The target was L-rhamnose 1-epimerase from Pseudoruegeria sp. SK021.

Target sequence: MMRYGMIIGLHADKIDEYKALHAKVWPDVLAAISRNGVRNFTIFLREPENLLFGVFDYDGDDYAEAARRIDADPVTQQWYKVTEPCQKPLPSRSDGEWWSFMENVFHLD

Starting nanobody, numbered sequentially along the chain: QVQLVESGGGLVQAGDSLRLSCAASGRTSSRHAMGWFRQALGKEREFVAVISYSGILKYYTDSVKGRFTISRDNAKNTVYLQMNSLKPEDTAVYYCARGKKRRFFLYDKEEDYDYWGQGTQVTVSS

Structure prediction before any mutation:
């Protein structure tokens, strides 16, 4: 099982909207995430820097393929239409990465 | 203006390992994905592997999963393909390529890349 950490900015005037969306994530979005092997998915917000930190475990052998299946789901696409306007990708993001993935530098069970 | 130079190819026996390198030079202001393709004699060039600039996202064609590992060293502008448990079917010219700017990590076709190296020959004898 592999652990992933990712970071993205959040527009200051969208913080309340973003929190409200994530207080009750659409059930079919949760289902798409879960059936593609994503586990223990948590998003942290740091104000006043307005940075979101996502951490999750992946229970599979091909996360990039799982991400493609999640992204291709029509309900996920509709979800992105409401969440992406709130988000502010980092200037340093890698091509192909909306959220910026981070190196894992330490782990303790 | 971008140059990609592969190295590390050669003649080996089945079951052996090789490590290919791809050195990139030239100006860039973007954080490109990098990929490997291969072309066997008489066949079309096929996708092998791709890695994001962060190194976190990567995937492989099915026939090499578990045997090949893509990695990169951004300080050296170099991408690697570690090829273990080589088979005669892996015999090909191997090309590295630089990915185009994308929103999603979708790099399994030739048109997803804008610069290509000249290739390095890998020959696996039985």
């Amino acid at each position: 099982m592999m652990r992933y950490g990712m970071i993205i900015g959040l527009h200051a005037d969208k913080i309340d909207e973003y929190k409200a969306l994530h207080a009750k994530v659409w059930p079919d979005v949760l289902a798409a995430i879960s059936r593609n092997g994503v586990r223990n998915f948590t998003i942290f917000l740091r104000e006043p820097e307005n940075l979101l930190f996502g951490v999750f475990d992946y229970d599979g052998d091909d996360y990039a393929e799982a991400a493609r299946r999640i992204d291709a789901d029509p309900v996920t696409q509709q979800w992105y239409k409401v969440t992406e306007p709130c988000q502010k990708p980092l200037p340093s993001r890698s091509d192909g990465e909306w959220w910026s993935f981070m190196e894992n530098v330490f782990h303790l069970d | 203006q971008v140059q990609l130079v592969e190295s590390g190819g050669g003649l080996v026996q089945a079951g052996d390992s090789l490590r290919l390198s791809c050195a990139a030079s030239g100006r860039t202001s973007s954080r490109h994905a990098m990929g490997w393709f291969r072309q066997a004699l008489g066949k079309e060039r096929e996708f092998v592997a791709v890695i994001s600039y962060s190194g976190i996202l990567k995937y492989y064609t099915d026939s090499v999963k578990g045997r090949f590992t893509i990695s990169r060293d951004n300080a050296k502008n170099t991408v690697y393909l570690q090829m273990n448990s080589l088979k005669p079917e892996d015999t090909a010219v191997y090309y590295c390529a630089r990915g185009k700017k994308r929103r999603f990590f979708l790099y399994d076709k030739e048109e997803d890349y804008d610069y290509w190296g000249q290739g390095t020959q890998v020959t696996v004898s039985s």

All structures and binding effects described here were computed, and none was measured.

In round 1, the binder edits I56L and L106I were predicted to be a large setback. In CDR2, I56 had rested against target Y4, F101 and M102, while L106 in CDR3 lay along target R68. The variant could not be placed reliably on the target. Both edits only moved a branch point, so side-chain shape may have mattered at one or both sites.

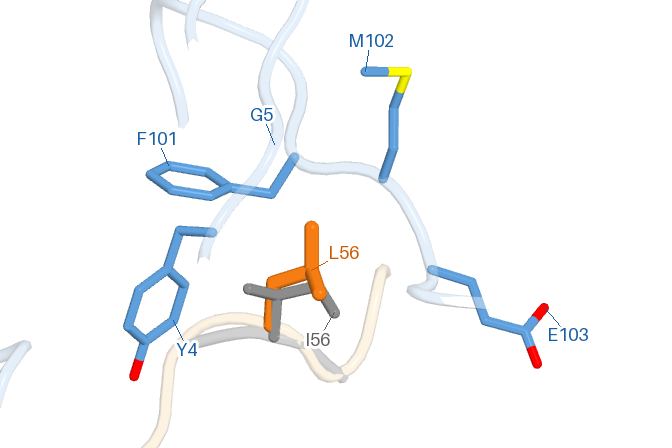
I56L laid onto the earlier pose near target Y4, F101 and M102, with the old side chain gray, the new one orange and target residues blue. The close-ups each come from a single predicted structure, whose polar contacts are dashed; the text goes by what most predictions agree on, which may be fewer bonds.

In round 2, the F104E and F105Y variant's predicted binding fell far below that of the running best, still the starting design. In CDR3, F104 had leaned on target D71, and F105 had covered target G96 and hydrogen-bonded to it through the backbone. No dependable complex emerged. A glutamate beside D71 may have been repelled, though the added hydroxyl at 105 could also have been responsible.

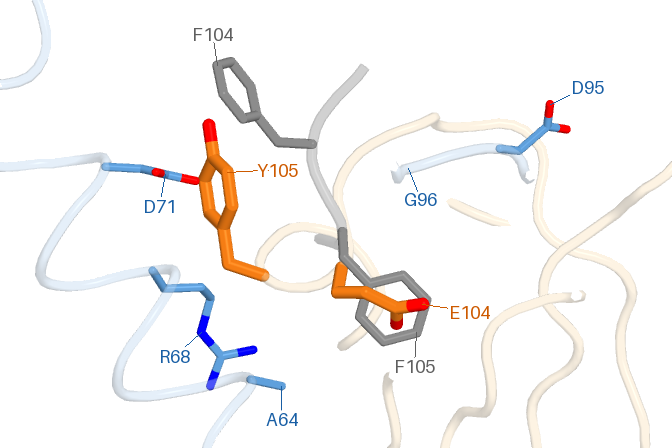
F104E and F105Y laid onto the earlier pose, with target R68, D71, D95 and G96.

According to the structural model, S54D with R103N sharply decreased binding in round 3. Binder S54 in CDR2 had hydrogen-bonded to target E97 and, through its backbone, to target S94, while R103 in CDR3 lay against target W98. The variant's position was uncertain. Aspartate would have set a negative charge beside E97, and asparagine offered less surface to the tryptophan ring.

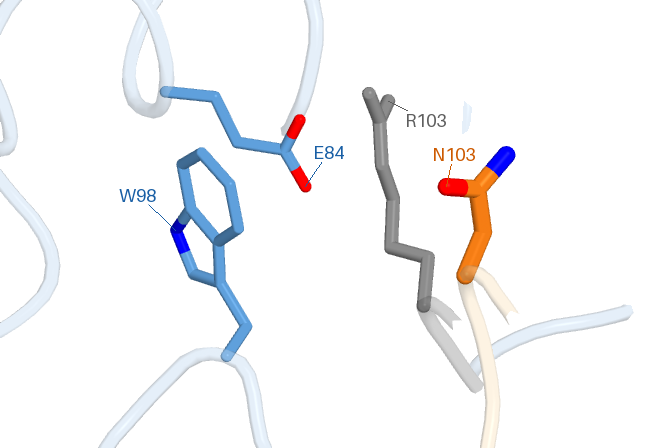
R103N laid onto the earlier pose, with target E84 and W98.

The predicted consequence of K101P and L106Q in round 4 was strengthened binding, and this pair of CDR3 edits became the running best. Binder K101 had rested on target D95, which proline only grazed, and Q106 did not steadily keep the leucine's contact with target R68. Binder L57 gained a contact with target A64, while binder Y53 drew back from target S94. The contacts did not explain the gain, though proline may have stiffened the loop in a useful shape.

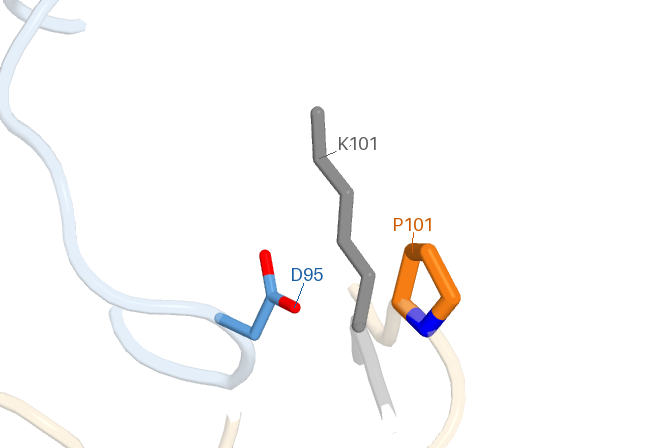
K101P beside target D95.

In round 5, R31D with F104W was expected to be a severe setback. Binder R31 in CDR1 had lain along target S92 and R93, hydrogen-bonding to the backbones of S92 and D95, and F104 sat against target D71 and Y80. The model found no trustworthy placement. Reversing the charge near D95 may have been costly, or the larger ring may have fitted poorly against the helical residues.

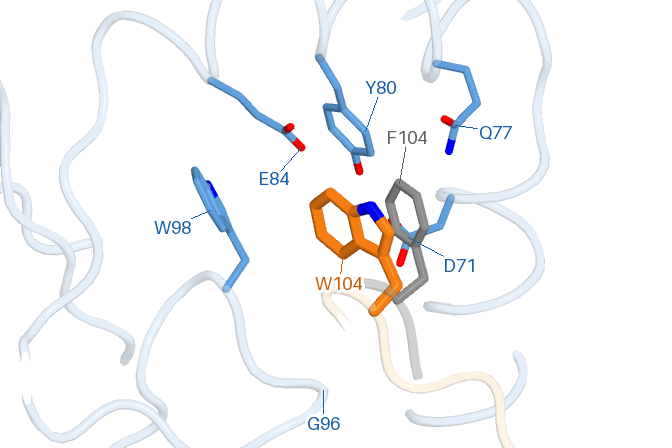
F104W among target D71, Q77, Y80, E84 and W98.

In round 6, the Y59N and F105Y variant badly underperformed the running best in predicted binding. Binder Y59 in CDR2 had lain against target R68, and F105 still covered target G96. No clear binding arrangement remained. Asparagine probably lacked the ring's reach. F105Y had now featured in two heavy losses, which cast suspicion on it without isolating it.

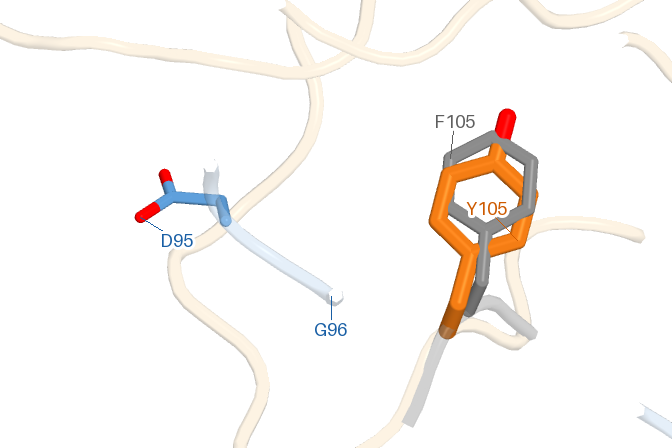
F105Y laid onto the earlier pose, with target D95 and G96.

In round 7, the structural model indicated that S54R with Y107S greatly decreased binding. Binder S54 had held its hydrogen bonds to target S94 and E97, whereas Y107 in CDR3 only brushed target D95 and G96. The variant could not be positioned with confidence. Neither an acidic nor a basic replacement had helped at 54, suggesting a need for serine's small hydroxyl side chain, though each came with a second edit.

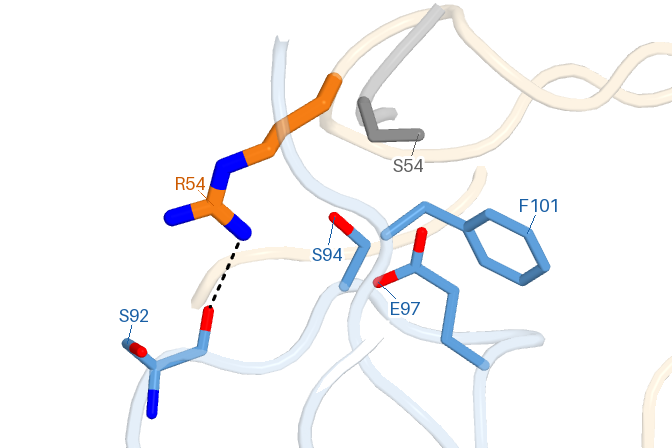
S54R near target S92, S94, E97 and F101.

The computed consequence of L57V and F104T in round 8 was much weaker binding. Binder L57 in CDR2 had nestled against target Y63, A64 and E97, and F104 against target D71 and Y80. The resulting complex was too uncertain to read. Both replacements were shorter and branched near the backbone, so they may have fallen short of those surfaces.

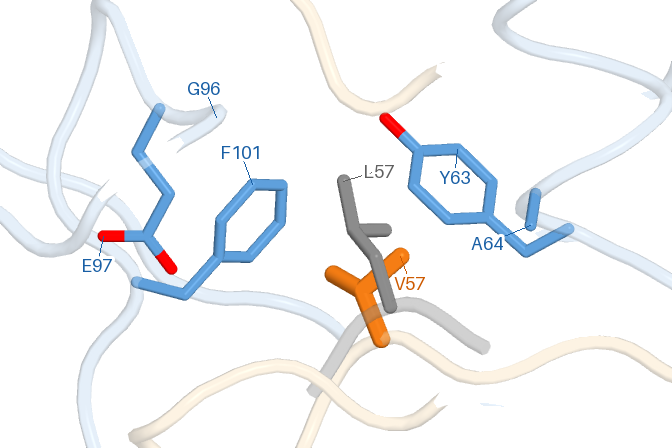
L57V near target Y63, A64, E97 and F101.

In round 9, L57T with R103F was likely a major setback for predicted binding. Binder L57 had the same partners as before, and R103 in the running best lay against target W98 and formed a salt bridge with target E84. No reliable placement was found. Threonine was shorter and more polar than leucine, and phenylalanine could not supply the salt bridge, so either edit could have contributed.

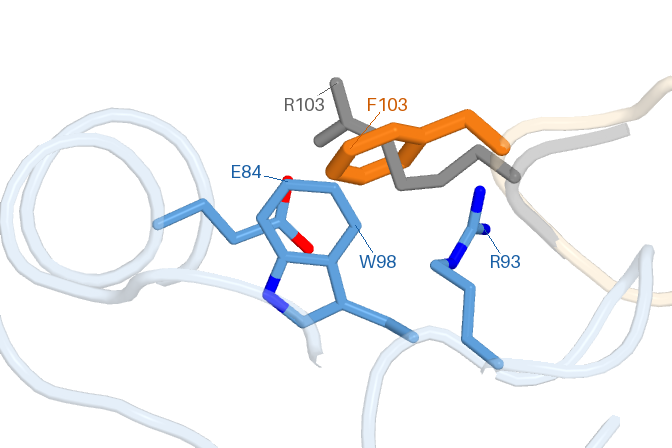
R103F laid onto the earlier pose, with target E84, R93 and W98.

In round 10, the G55K and F104Y variant outperformed the running best in predicted binding and replaced it, carrying K101P and L106Q along. Binder position 55 in CDR2 had no lasting target contact as either glycine or lysine. Y104 kept the ring's contacts with target D71 and Y80 and added a hydrogen bond to target E84. Binder R103 gained a backbone hydrogen bond with target W98, while binder L57 lost touch with target A64. The new hydroxyl was the most visible explanation, but a contribution from K55 could not be excluded.

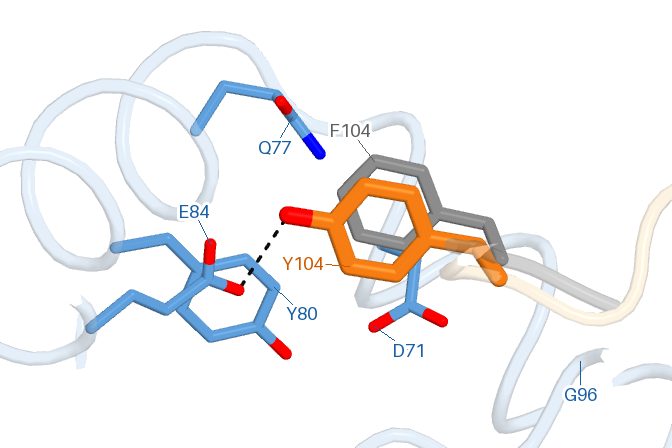
F104Y among target D71, Q77, Y80 and E84.

According to the structural model, Y59S with Y107W decreased binding in round 11. Binder Y59 had spanned target A64, E65 and R68, whereas serine merely grazed A64. W107 sat more firmly on target D95 and G96 than tyrosine had. Binder I56 and F105 picked up contacts, but hydrogen bonds from binder S30, R102 and R103 to target D95, R93 and W98, respectively, disappeared. The added contacts apparently did not make up for these losses.

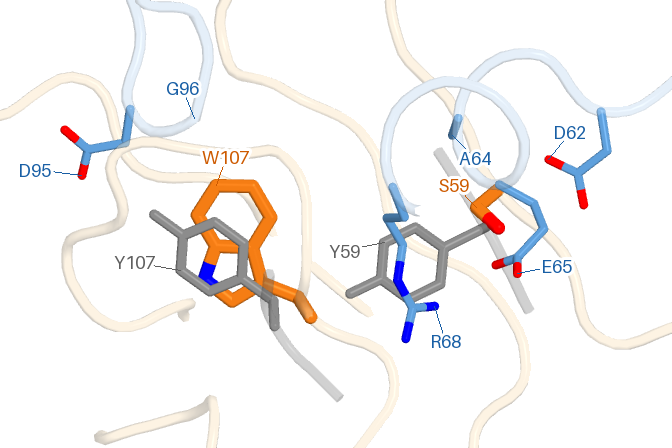
Y59S and Y107W, with target A64, E65, R68, D95 and G96.

The predicted consequence of L57Q and Y104F in round 12 was greatly weakened binding. Q57 hydrogen-bonded to target E97 but gave up the leucine's contacts with target Y63 and F101. F104 stayed against target D71 and Y80 and touched Q77, but lost the bond to E84. Backbone hydrogen bonds from binder R102 and R103 to target R93 and W98 also went. Since earlier running bests had carried F104, losing the nonpolar contacts at 57 plausibly explained part of so large a drop.

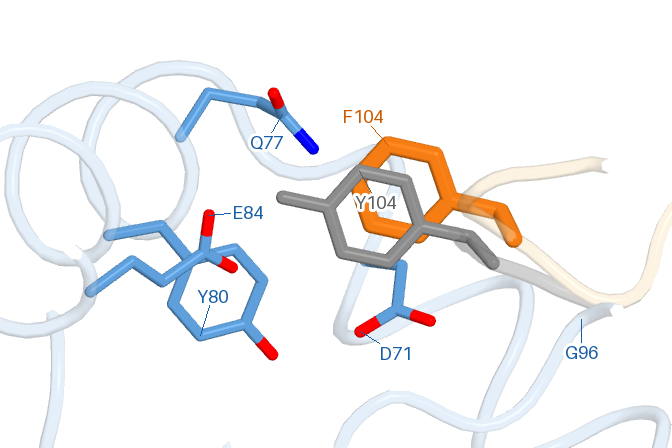
Y104F among target D71, Q77, Y80 and E84.

In round 13, I56W with L57F was predicted to be a setback. W56 kept the isoleucine's contacts with target Y4 and F101, extended to target M102 and E103, and hydrogen-bonded to the F101 backbone. F57 retained the leucine's partners and added target A64. However, binder framework residue K65 lost its salt bridge with target D62, binder Y59 left A64, and binder R103 lost its backbone bond with target W98. The bulkier rings may have nudged the rest of the nanobody out of place.

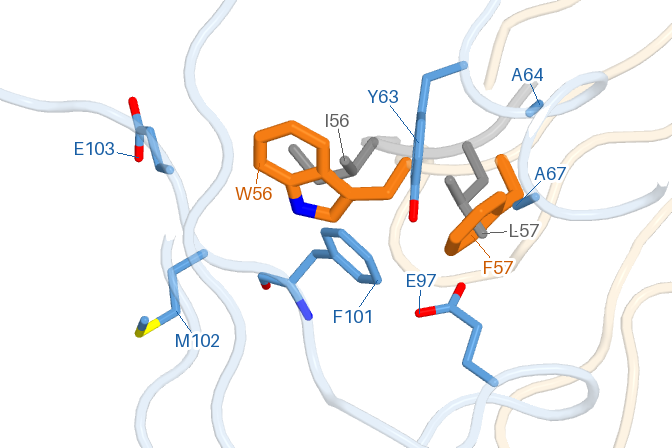
I56W and L57F, with target Y63, A64, E97, F101, M102 and E103.

In round 14, the R103E and Y104H variant's modelled binding underperformed the running best. Binder E103 stayed on target W98 and kept the backbone bond, but formed a salt bridge with target R93 in place of the arginine's bridge with E84. H104 still reached target Y80 and E84, exchanging contact with D71 for W98. The substitute pairings were chemically reasonable but seemed to be worth less than the originals.

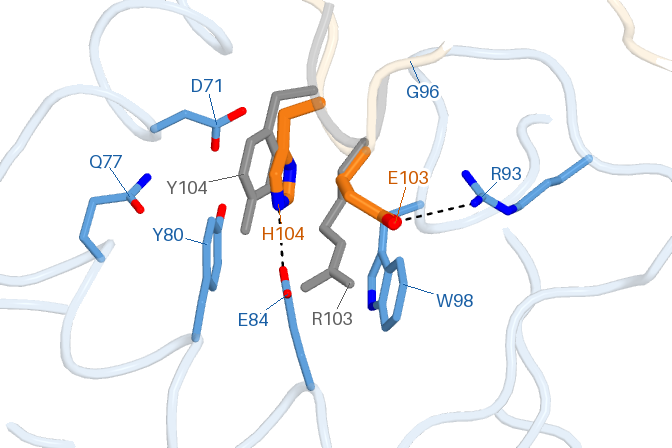
R103E and Y104H, with target D71, Y80, E84, R93 and W98.

In round 15, the structural model suggested that L57R with R102E steeply decreased binding. Binder R57 abandoned target Y63, E97 and F101 for a salt bridge with target D71. E102 in CDR3 kept the arginine's backbone hydrogen bonds to target R93 and G96. Despite new contacts from binder I56 and R103, the bonds from binder S54, K65 and R103 to target S94, D62 and W98 were lost. Vacating the leucine's site was one plausible cause, and adding negative charge near an acidic target loop was another.

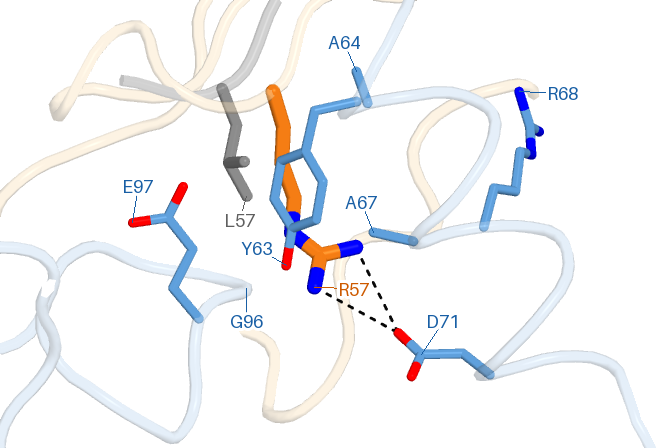
L57R near target Y63, A64, R68, D71 and E97.

The expected consequence of Y53D and R103F in round 16 was far weaker binding. Binder Y53 in CDR2 had only skimmed target S94, and aspartate hydrogen-bonded to it. F103 kept its hold on target W98 and touched target R93, but lost the salt bridge with E84. Binder S30 lost its bond to target D95, and binder R31 loosened from target S92. Every variant without R103 had fared worse, consistent with a useful bridge to E84, although none had changed that position alone.

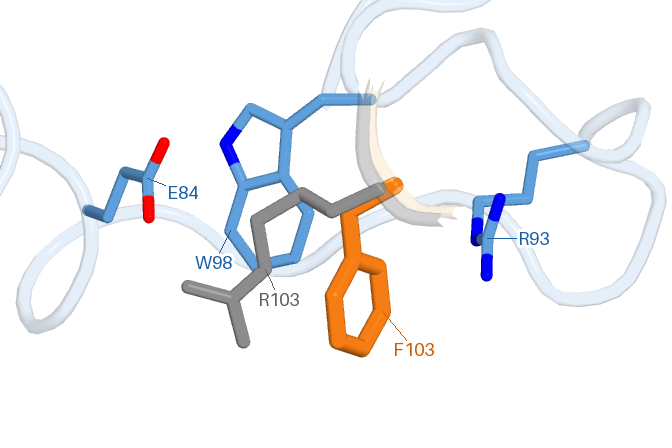
R103F with target E84, R93 and W98.

In round 17, R102K with Y107V was likely a setback in the model. Binder K102 preserved the backbone hydrogen bonds to target R93 and G96, and V107 traded a faint touch on target D95 and G96 for an equally faint one on R68. Binder I56 gained target M102, but binder S30 lost its bond to D95 and binder Y59 left target A64. The edited residues' own contacts explained little, so the effect may have been indirect.

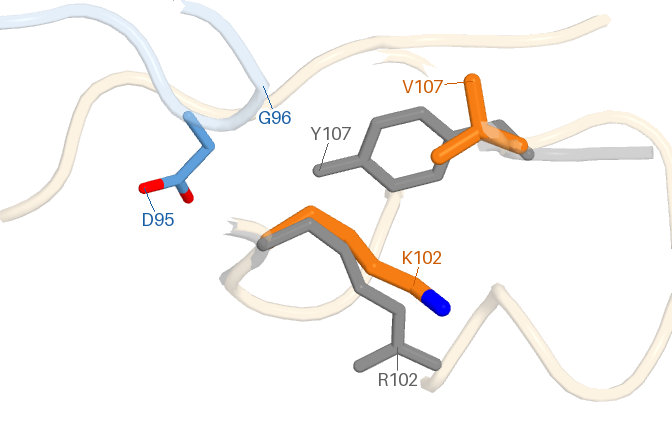
R102K and Y107V near target D95 and G96.

The best design overall was the one from round 10, carrying G55K, K101P, F104Y and L106Q. Its predicted binding was far better than the starting design's, and its interface was modelled with confidence.

Final sequence: QVQLVESGGGLVQAGDSLRLSCAASGRTSSRHAMGWFRQALGKEREFVAVISYSKILKYYTDSVKGRFTISRDNAKNTVYLQMNSLKPEDTAVYYCARGKPRRYFQYDKEEDYDYWGQGTQVTVSS

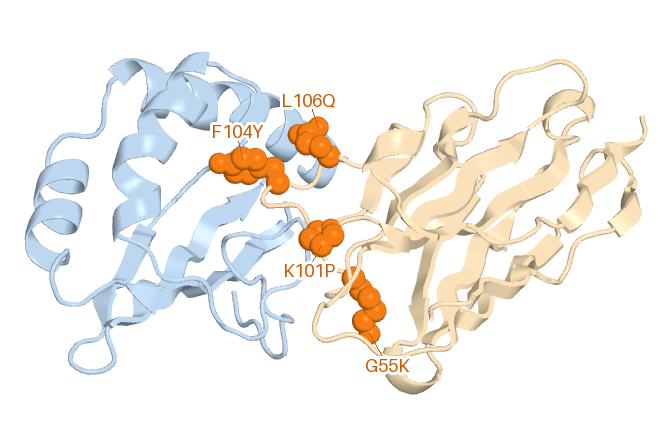
The whole final complex, with the target pale blue, the binder pale orange and the side chains that differ from the start as orange spheres.

The predictions favored a binder that held the target loop from S92 to W98 through hydrogen bonds. Binder S30, R31 and H32 met target D95, the small hydroxyls of binder S52 and S54 met target E97, and the backbone at binder 102, 103 and 105 engaged target R93, G96 and W98. Beside that loop, they favored medium-sized aliphatic side chains, with binder I56 and L57 covering target Y4, Y63 and F101.

On the target's helices, the preferred side chains were a tyrosine at binder 59 across A64, E65 and R68, an arginine at 103 bridging to E84, and a tyrosine at 104 resting on D71 and Y80 while bonding to E84. In the final model, binder Q106 also lay against target R68, and salt bridges joined binder D108 to R68 and binder K65 to target D62. Proline at binder 101 and lysine at 55 accompanied gains without a clear contact role.

The predictions disfavored new acidic side chains near target D71, D95 and E97, shorter or polar residues at binder 57 and 59, larger rings at 56 and 57 together, and replacing S54, R103 or F105. Because every edit came paired with another, these preferences remained inferences. A new local contact was often not enough when established bonds elsewhere were lost.